User: How does this minibinder sit on its target, a phosphoribosyltransferase domain-containing protein from Eubacteriales?

Target: METVKAFRKEVAKITRALWYTDEEACVFCGRENGPICPACTTDYLHPELGRCKGCGKLIAITKLRCLDCEAGKGPKQLDQVTAWGHYSGGVREFVQNVKFNAHPREVMKIARPFSDWAIRQLPAADGIVAVPMHATRLAERGYNQAEVISSALHWELGLSILPGVERIEPTASQVPLSRQERLHNLQGAFVVRQPEYLEGRSVWLVDDVTTTGATLEAVAEVLRSSGVRSIFGLCLAAGLEKKLVPSQI

Starting binder: MRRRLTREEIISMMRFLLRYIDNPDIVRKIEKVMKSDDLDELMDGLFRAYTFFMFHGLARIRARR

Modelled complex:
Amino acid sequence: METVKAFRKEVAKITRALWYTDEEACVFCGRENGPICPACTTDYLHPELGRCKGCGKLIAITKLRCLDCEAGKGPKQLDQVTAWGHYSGGVREFVQNVKFNAHPREVMKIARPFSDWAIRQLPAADGIVAVPMHATRLAERGYNQAEVISSALHWELGLSILPGVERIEPTASQVPLSRQERLHNLQGAFVVRQPEYLEGRSVWLVDDVTTTGATLEAVAEVLRSSGVRSIFGLCLAAGLEKKLVPSQI
Amino acid sequence: MRRRLTREEIISMMRFLLRYIDNPDIVRKIEKVMKSDDLDELMDGLFRAYTFFMFHGLARIRARR
């Protein structure tokens, strides 16, 4: 009892120590008051564009789904997918800084604006599932960027972290894959180890970037099989559908 | 206003978290960072330990009731 209370107190102390920052400058340009100035919002986050509800791709604001999802070629296991910005320019640089062992704490700079945006985009959920990284890659990199992003959401929104999904692979392979090969080869790549934390729940499924939705789909498939009720994909960045008409904002 | 943590405070927090991290590669990386004189590197190390703890350590503790 006292040991559990002391443990929780120490965890809370560490949490509070990590999530306070003095930064007031815009995270993308560094020149304007933050966290993200209007110019950088326009240039990197594209509020004038919609997000395909099927895969999160940035599309014309007048559309609900991209061409691939309209044709039945997109992910099918998610109730909705969204993404904060286009994977280009300042958003790409930011994601790469978080992803490649340079500065994972950069996520703290966007925690509030990303979380505030996300709660306006997605239905409420019982908790967060981070897209898992294979143990070998986690050992090499030292952290999982999806877990880093998820910790920001946990801190800002109080959403529970829901464990129990792991990435496994039948064989270790580094061969580059096409879109269709990626969808096929991700079957069986994930497993739920602790379905008791997931069954009956509504979840935000979090990753850093989505392009085709293949990774989100593969994880969503095992979550569905474990009895998850609702699955909402959430990423920092996604692709852009060409042939956009961004005139209606 | 929140004061800056000292090196000793950051190291103490990292040692606490390391007690709940059983991945030897993660432990090795964190222990290497603990030798740094750069407070930003130490805070990055603390953040990495915290994130791993929250998703792999804490969940493991809860699962082993």
């Amino acid at each position: 009892m006292e040991t559990v209370k002391a443990f929780r107190k120490e965890v809370a102390k560490i949490t509070r120590a990590l999530w306070y920052t003095d930064e007031e400058a815009c995270v993308f340009c560094g020149r304007e008051n933050g966290p993200i100035c209007p110019a950088c919002t326009t240039d990197y986050l594209h509020p004038e564009l919609g997000r395909c509800k099927g895969c999160g791709k940035l599309i014309a604001i007048t559309k609900l789904r991209c061409l691939d999802c309209e044709a039945g070629k997109g992910p099918k296991q998610l109730d909705q997918v969204t993404a904060w910005g286009h994977y280009s320019g300042g958003v790409r640089e930011f994601v790469q800084n978080v992803k490649f062992n340079a500065h994972p704490r950069e996520v703290m700079k966007i925690a509030r604006p990303f979380s505030d945006w996300a709660i306006r985009q997605l239905p409420a959920a019982d908790g967060i599932v981070a897209v898992p990284m294979h143990a070998t890659r986690l050992a090499e990199r030292g952290y999982n960027q999806a877990e880093v992003i998820s910790s920001a959401l946990h801190w800002e929104l109080g959403l529970s972290i829901l464990p129990g999904v792991e990435r496994i692979e039948p064989t270790a392979s580094q061969v580059p894959l096409s879109r269709q090969e990626r969808l096929h080869n991700l079957q069986g790549a994930f497993v739920v180890r602790q379905p008791e934390y997931l069954e009956g729940r509504s979840v935000w499924l979090v990753d850093d970037v989505t392009t085709t939705g293949a990774t989100l789909e593969a994880v969503a498939e095992v979550l569905r099989s474990s009895g998850v009720r609702s699955i909402f994909g959430l990423c920092l960045a996604a692709g852009l559908e060409k042939k956009l008409v961004p005139s209606q904002i | 206003m929140r004061r800056r943590l000292t090196r000793e405070e950051i190291i103490s927090m990292m040692r606490f978290l390391l007690r709940y991290i059983d991945n030897p590669d993660i432990v090795r990386k964190i222990e290497k960072v603990m030798k740094s004189d750069d407070l930003d590197e130490l805070m990055d190390g603390l953040f990495r330990a915290y994130t791993f703890f929250m998703f792999h350590g804490l969940a493991r503790i809860r699962a082993r009731r």

Expert: Its first helix lies against target Phe7, Val11 and Ile14, its second meets target residues 138 to 142, and its third runs past target Arg105, Glu147 and Ile161. All structures and outcomes here are computed, not measured. Changed residues always belong to the binder, their contact partners to the target.

User: What does p.Arg2Val + p.Leu46Arg + p.Phe47Tyr + p.Phe53Asp do?

Expert: Arg2 touches Arg16 and Tyr20, Leu46 meets Leu18, Phe47 sits among Leu18, Trp19 and Met108, and Phe53 covers Phe7 and Val11. The variant is predicted to be severely damaging. No reliable binding arrangement emerges, perhaps because two charges land on hydrophobic surfaces.

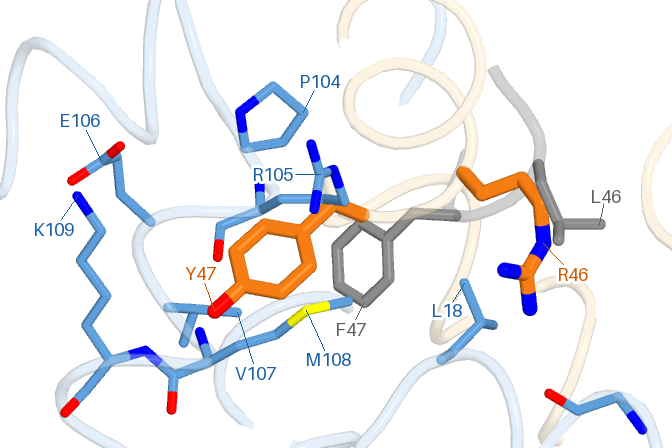
Changes p.Phe47Tyr + p.Leu46Arg are overlaid on the parent pose, old side chains gray and new orange, with target Leu18, Arg105 and Met108 blue. Each close-up shows one of several predicted models, with close polar atoms joined by dashes; the discussion ignores those that don't recur across predictions.

User: And p.Phe47Val + p.Arg62Lys + p.Ala63Tyr + p.Arg65Gln?

Expert: Phe47 occupies that pocket, Arg62 grazes Tyr197, Ala63's backbone hydrogen-bonds to it, and Arg65 is free. This is predicted to be advantageous and becomes the parent sequence. Val47 keeps Leu18, Pro104, Arg105 and Val148; the other three lack stable contacts. Binder Asp44 gains a hydrogen bond to His103, so the smaller valine may let the helix settle.

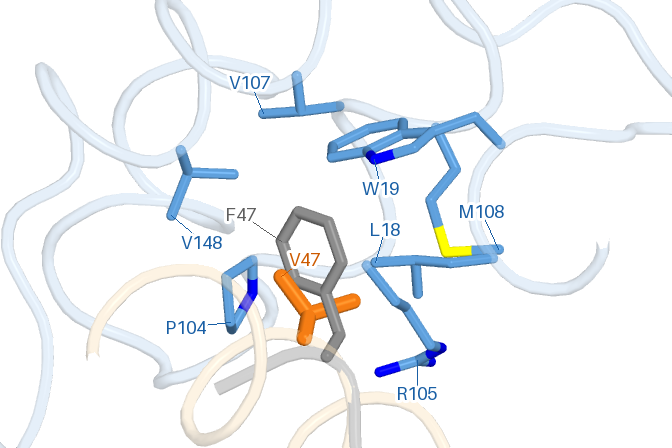
Change p.Phe47Val appears with target Leu18, Trp19 and Arg105.

User: What about p.Tyr63Arg + p.Gln65Arg?

Expert: Neither old residue holds the target, and the pair is predicted to be tolerated, leaving the parent sequence unchanged. Arg63 only brushes Gln194, suggesting this end contributes little here.

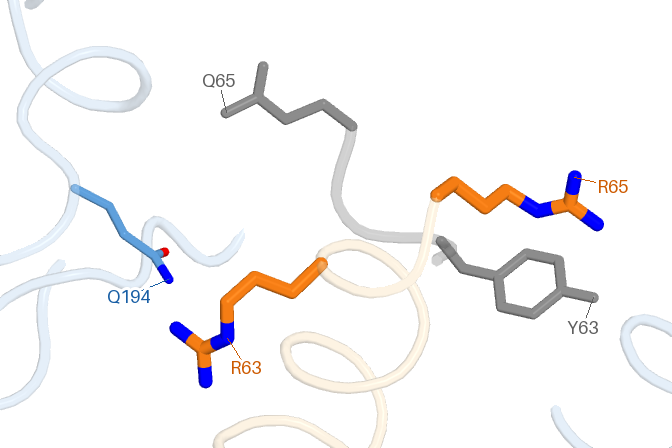
An overlay shows p.Tyr63Arg + p.Gln65Arg with target Gln194.

User: How does p.Met54Gln + p.Phe55Ile + p.Tyr63Ala + p.Gln65Arg fare?

Expert: Met54 touches Ile161, Phe55 contacts Ala130, Glu147, Ser150 and Ile161, and the others are free. The set is predicted to be damaging. Gln54 hydrogen-bonds to Ser151 and His154, but Ile55 loses Ala130 and Ser150, possibly for lack of reach.

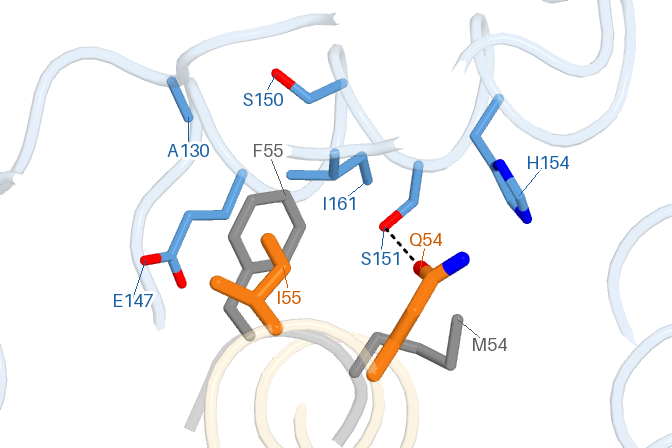
Changes p.Phe55Ile + p.Met54Gln appear with target Ser150, His154 and Ile161.

User: And p.Phe52Tyr + p.Met54Gln + p.Arg64Gly?

Expert: Phe52 rests on Leu138 and Met54 on Ile161, while Arg64 grazes Tyr197. This variant is predicted to be tolerated but is not kept. Tyr52 and Gln54 preserve that packing, and Gln54 bonds to Ser151, casting more suspicion on Ile55 in the previous variant.

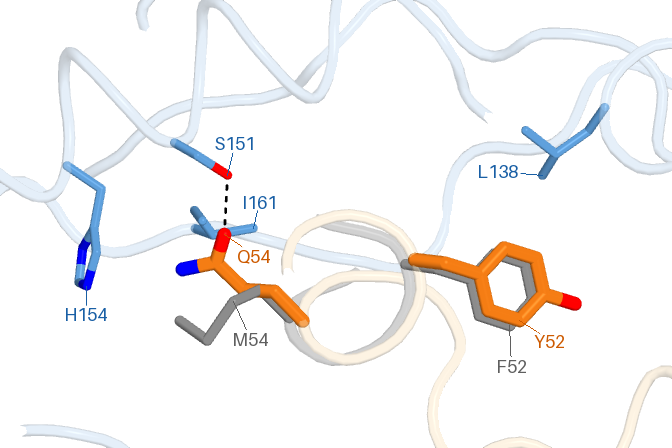
Target Leu138, Ser151 and Ile161 accompany p.Met54Gln + p.Phe52Tyr.

User: What follows from p.Met13Phe + p.His56Leu?

Expert: Met13 lies against Lys13, Ile14 and Ala17; His56 touches Leu138 and hydrogen-bonds to Glu147. The pair is predicted to be strongly damaging. Phe13 keeps its partners while Leu56 loses both, so the missing polar bond may matter, though aromatic bulk at 13 could too.

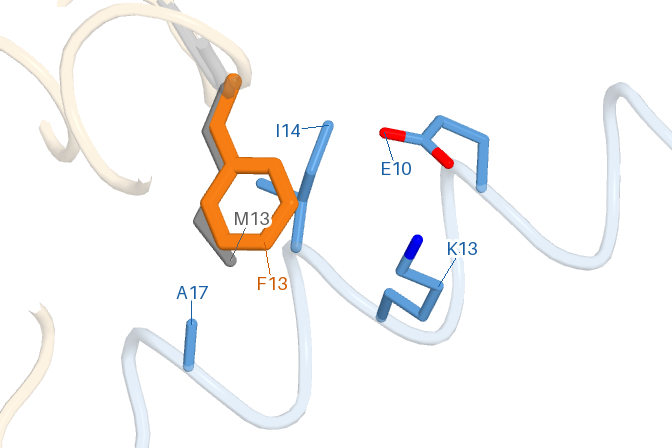
Change p.Met13Phe appears with target Lys13, Ile14 and Ala17.

User: And p.Asp25His + p.Phe55Leu + p.Arg64Gly?

Expert: Asp25 meets Ala139, Phe55 reaches Ala130 and Ser150, and Arg64 skims Tyr197. Together these are predicted to be very damaging. His25 keeps Ala139, but Leu55 retains only Glu147 and Ile161, and packing against target Arg105 thins. Insufficient reach is again plausible.

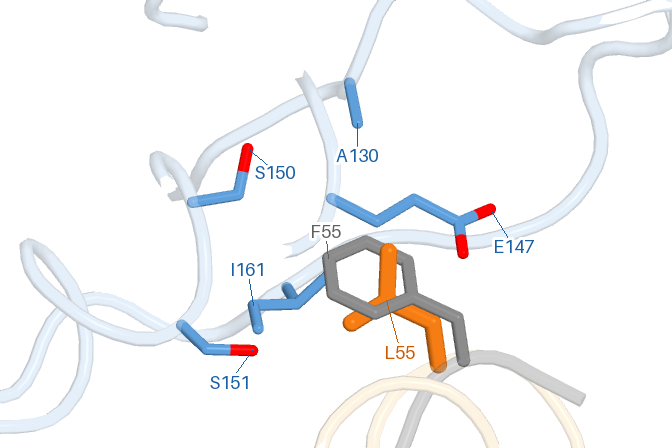
Target Ala130, Glu147 and Ser150 frame p.Phe55Leu.

User: What about p.Phe16Asn + p.Tyr20Glu + p.Met54Gln + p.His56Tyr?

Expert: Phe16 covers Phe7, Glu10, Val11 and Ile14; Tyr20 meets Phe7, Met54 meets Ile161, and His56 bonds to Glu147. The combination is predicted to be damaging. Tyr56 preserves that bond and Glu20 still touches Phe7, but Gln54 loosens and Asn16 contacts only Glu10. Uncovering the hydrophobic patch is a likely cost.

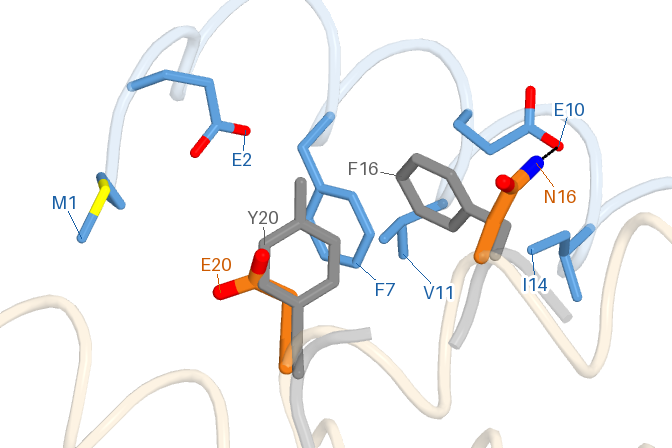
Changes p.Phe16Asn + p.Tyr20Glu appear with target Phe7, Glu10 and Ile14.

User: And p.Arg48Met + p.Ala59Pro?

Expert: Arg48 bonds to Ala102's backbone and leans on Tyr143; Ala59 has no lasting partner. This variant is predicted to be advantageous and is the new parent sequence. Met48 lies against Gly142 and Tyr143, which may suit an uncharged chain. Pro59 makes no stable contact, though it could reshape the helix.

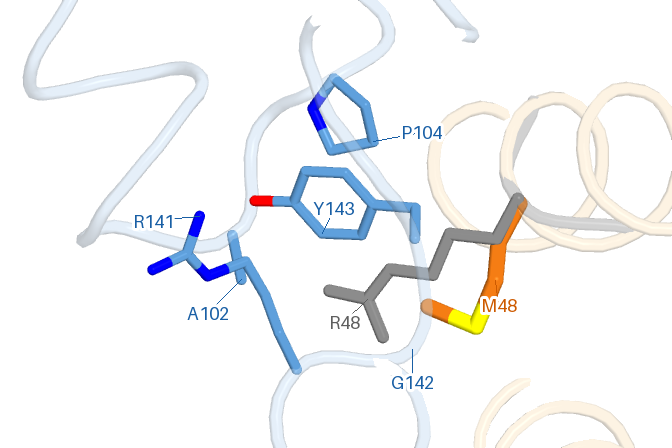
Target Ala102, Gly142 and Tyr143 surround p.Arg48Met.

User: What does p.Arg15Lys + p.Ile61Val do?

Expert: Neither position consistently touches the target. These changes are predicted to be tolerated and are not carried forward. Both replacements are conservative and remain unengaged, which probably explains it.

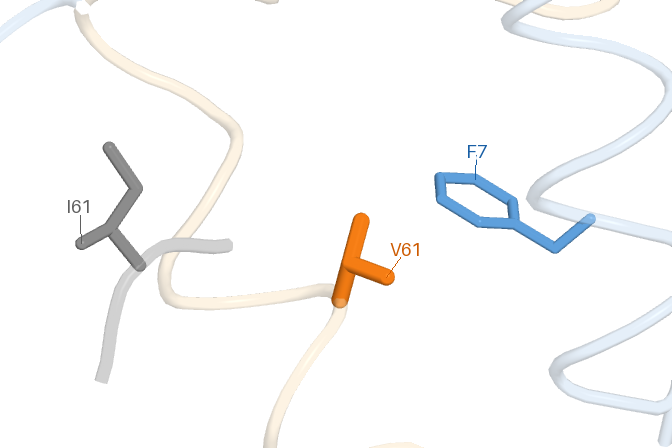
An overlay shows p.Ile61Val with target Phe7.

User: And p.Thr51His + p.Phe53Met + p.Lys62Trp?

Expert: Thr51 sits against Glu147 and Val148, Phe53 covers Phe7 and Val11, and Lys62 is free. The result is predicted to be damaging. His51 bonds to Ser151 and Trp62 reaches His154 and Ile161, but Met53 loses Val11, and binder Asp44 loses its salt bridge to Arg105. The larger histidine may displace the helix.

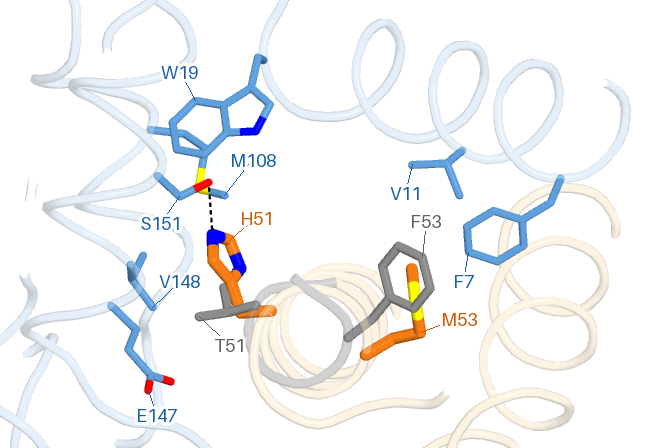
Changes p.Thr51His + p.Phe53Met appear with target Phe7, Val148 and Ser151.

User: How about p.Val47Ile + p.Phe55Leu?

Expert: Val47 now touches Pro104, Arg105, Met108 and Val148, while Phe55 still reaches Ala130 and Ser150. This pair is predicted to be damaging. Ile47 trades Val148 for Leu18, and Leu55 again misses Ala130 and Ser150, the likelier cause.

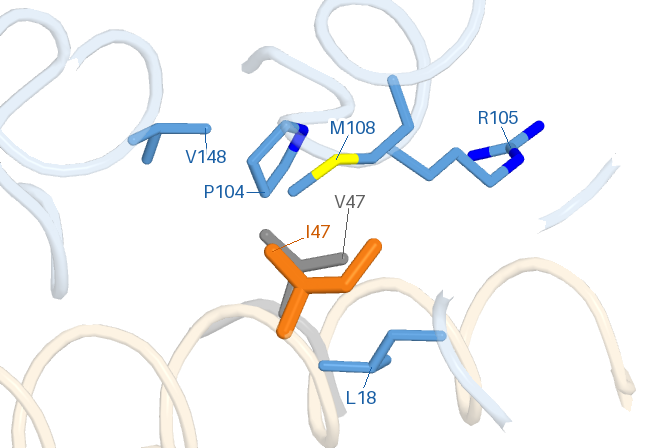
Target Leu18, Met108 and Val148 frame p.Val47Ile.

User: And p.Tyr50His + p.Phe55Met + p.Gly57Tyr?

Expert: Tyr50 bonds to Thr15 and touches Leu18, Phe55 fills its usual site, and Gly57 is free. Predicted to be advantageous, this becomes the parent sequence. His50 keeps both partners, Met55 contacts Glu147, Ser150, Ser151 and Ile161, and Tyr57 grazes Phe7. Binder Arg60 also gains Pro163 and Gln194. Unbranched methionine may reach where leucine cannot, though no change is isolated.

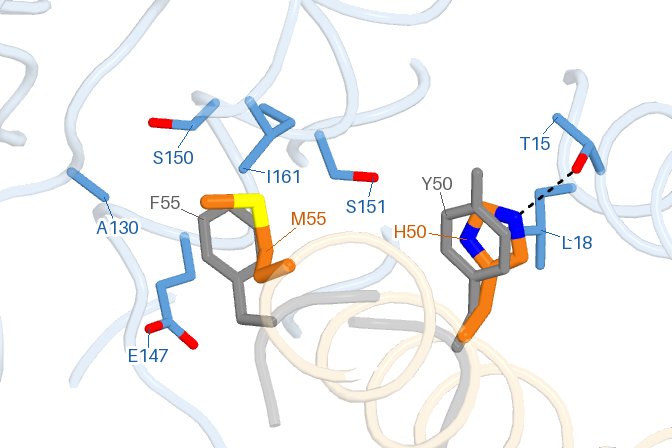
Changes p.Phe55Met + p.Tyr50His appear with target Thr15, Ser150 and Ile161.

User: What about p.Met13Tyr + p.Met48Phe + p.Phe52Ser + p.Phe53Trp?

Expert: Met13 touches Lys13, Ile14 and Ala17; Met48 meets Gly142 and Tyr143; Phe52 brushes Leu138; Phe53 covers Phe7 and Val11. The variant is predicted to be severely damaging. Phe48 and Trp53 keep their partners, but Tyr13 loses Ala17, Ser52 disengages, and binder Lys29 loses its bond to Glu140's backbone. Three larger side chains may crowd the interface.

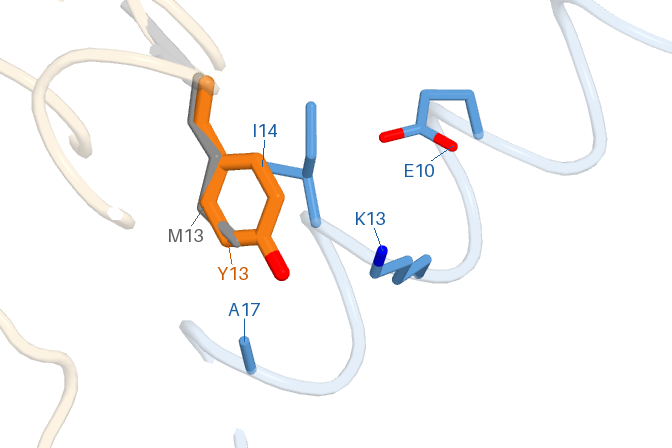
Target Lys13, Ile14 and Ala17 accompany p.Met13Tyr.

User: And p.Ile11Val + p.Met13Arg + p.Phe53Val?

Expert: Ile11 is free, and Met13 and Phe53 sit as just described. This is predicted to be tolerated, so the parent sequence stays. Val11 in the binder remains free, Arg13 keeps only Ile14, and Val53 only Phe7. New packing of binder Tyr57 and Leu58 against Phe7 may compensate.

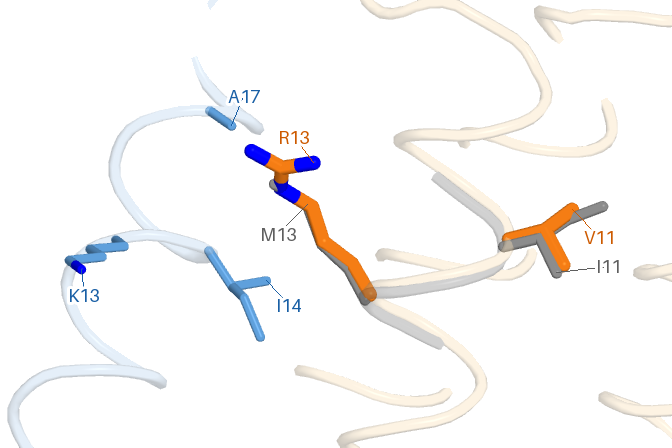
Changes p.Met13Arg + p.Ile11Val appear with target Lys13, Ile14 and Ala17.

User: Which design is best overall?

Expert: The current parent sequence, predicted to be far better than the start: MRRRLTREEIISMMRFLLRYIDNPDIVRKIEKVMKSDDLDELMDGLVMAHTFFMMHYLPRIKYRQ

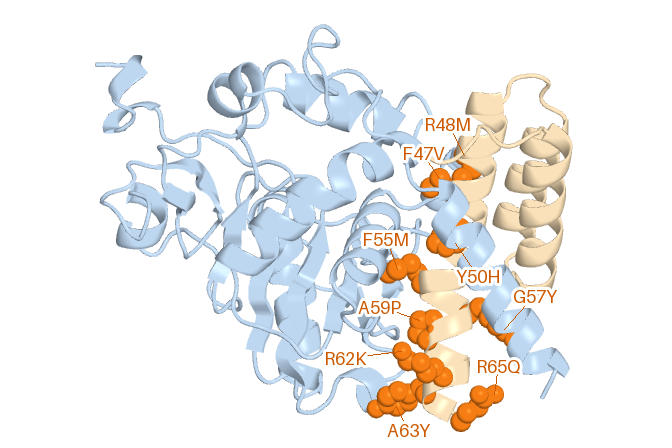
The complex shows the target pale blue, the binder pale orange, and side chains differing from the start as orange spheres.

User: What does this target want from a binder?

Expert: The predictions favor hydrophobic cover from binder Phe16, Leu46 and Phe53 over target Phe7, Val11, Ile14 and Leu18. They favor polar anchors too: binder Asp40 and Asp44 pairing with Arg105, and positions 50 and 56 hydrogen-bonding to Thr15 and Glu147. Compact residues appear to suit binder positions 47 and 51, and methionine 48 and 55. Since the changes come in groups, the warnings are inferences: in the binder, avoid charges at 46 and 53, a small polar residue at 16, aromatics at 13, and leucine or isoleucine at 55.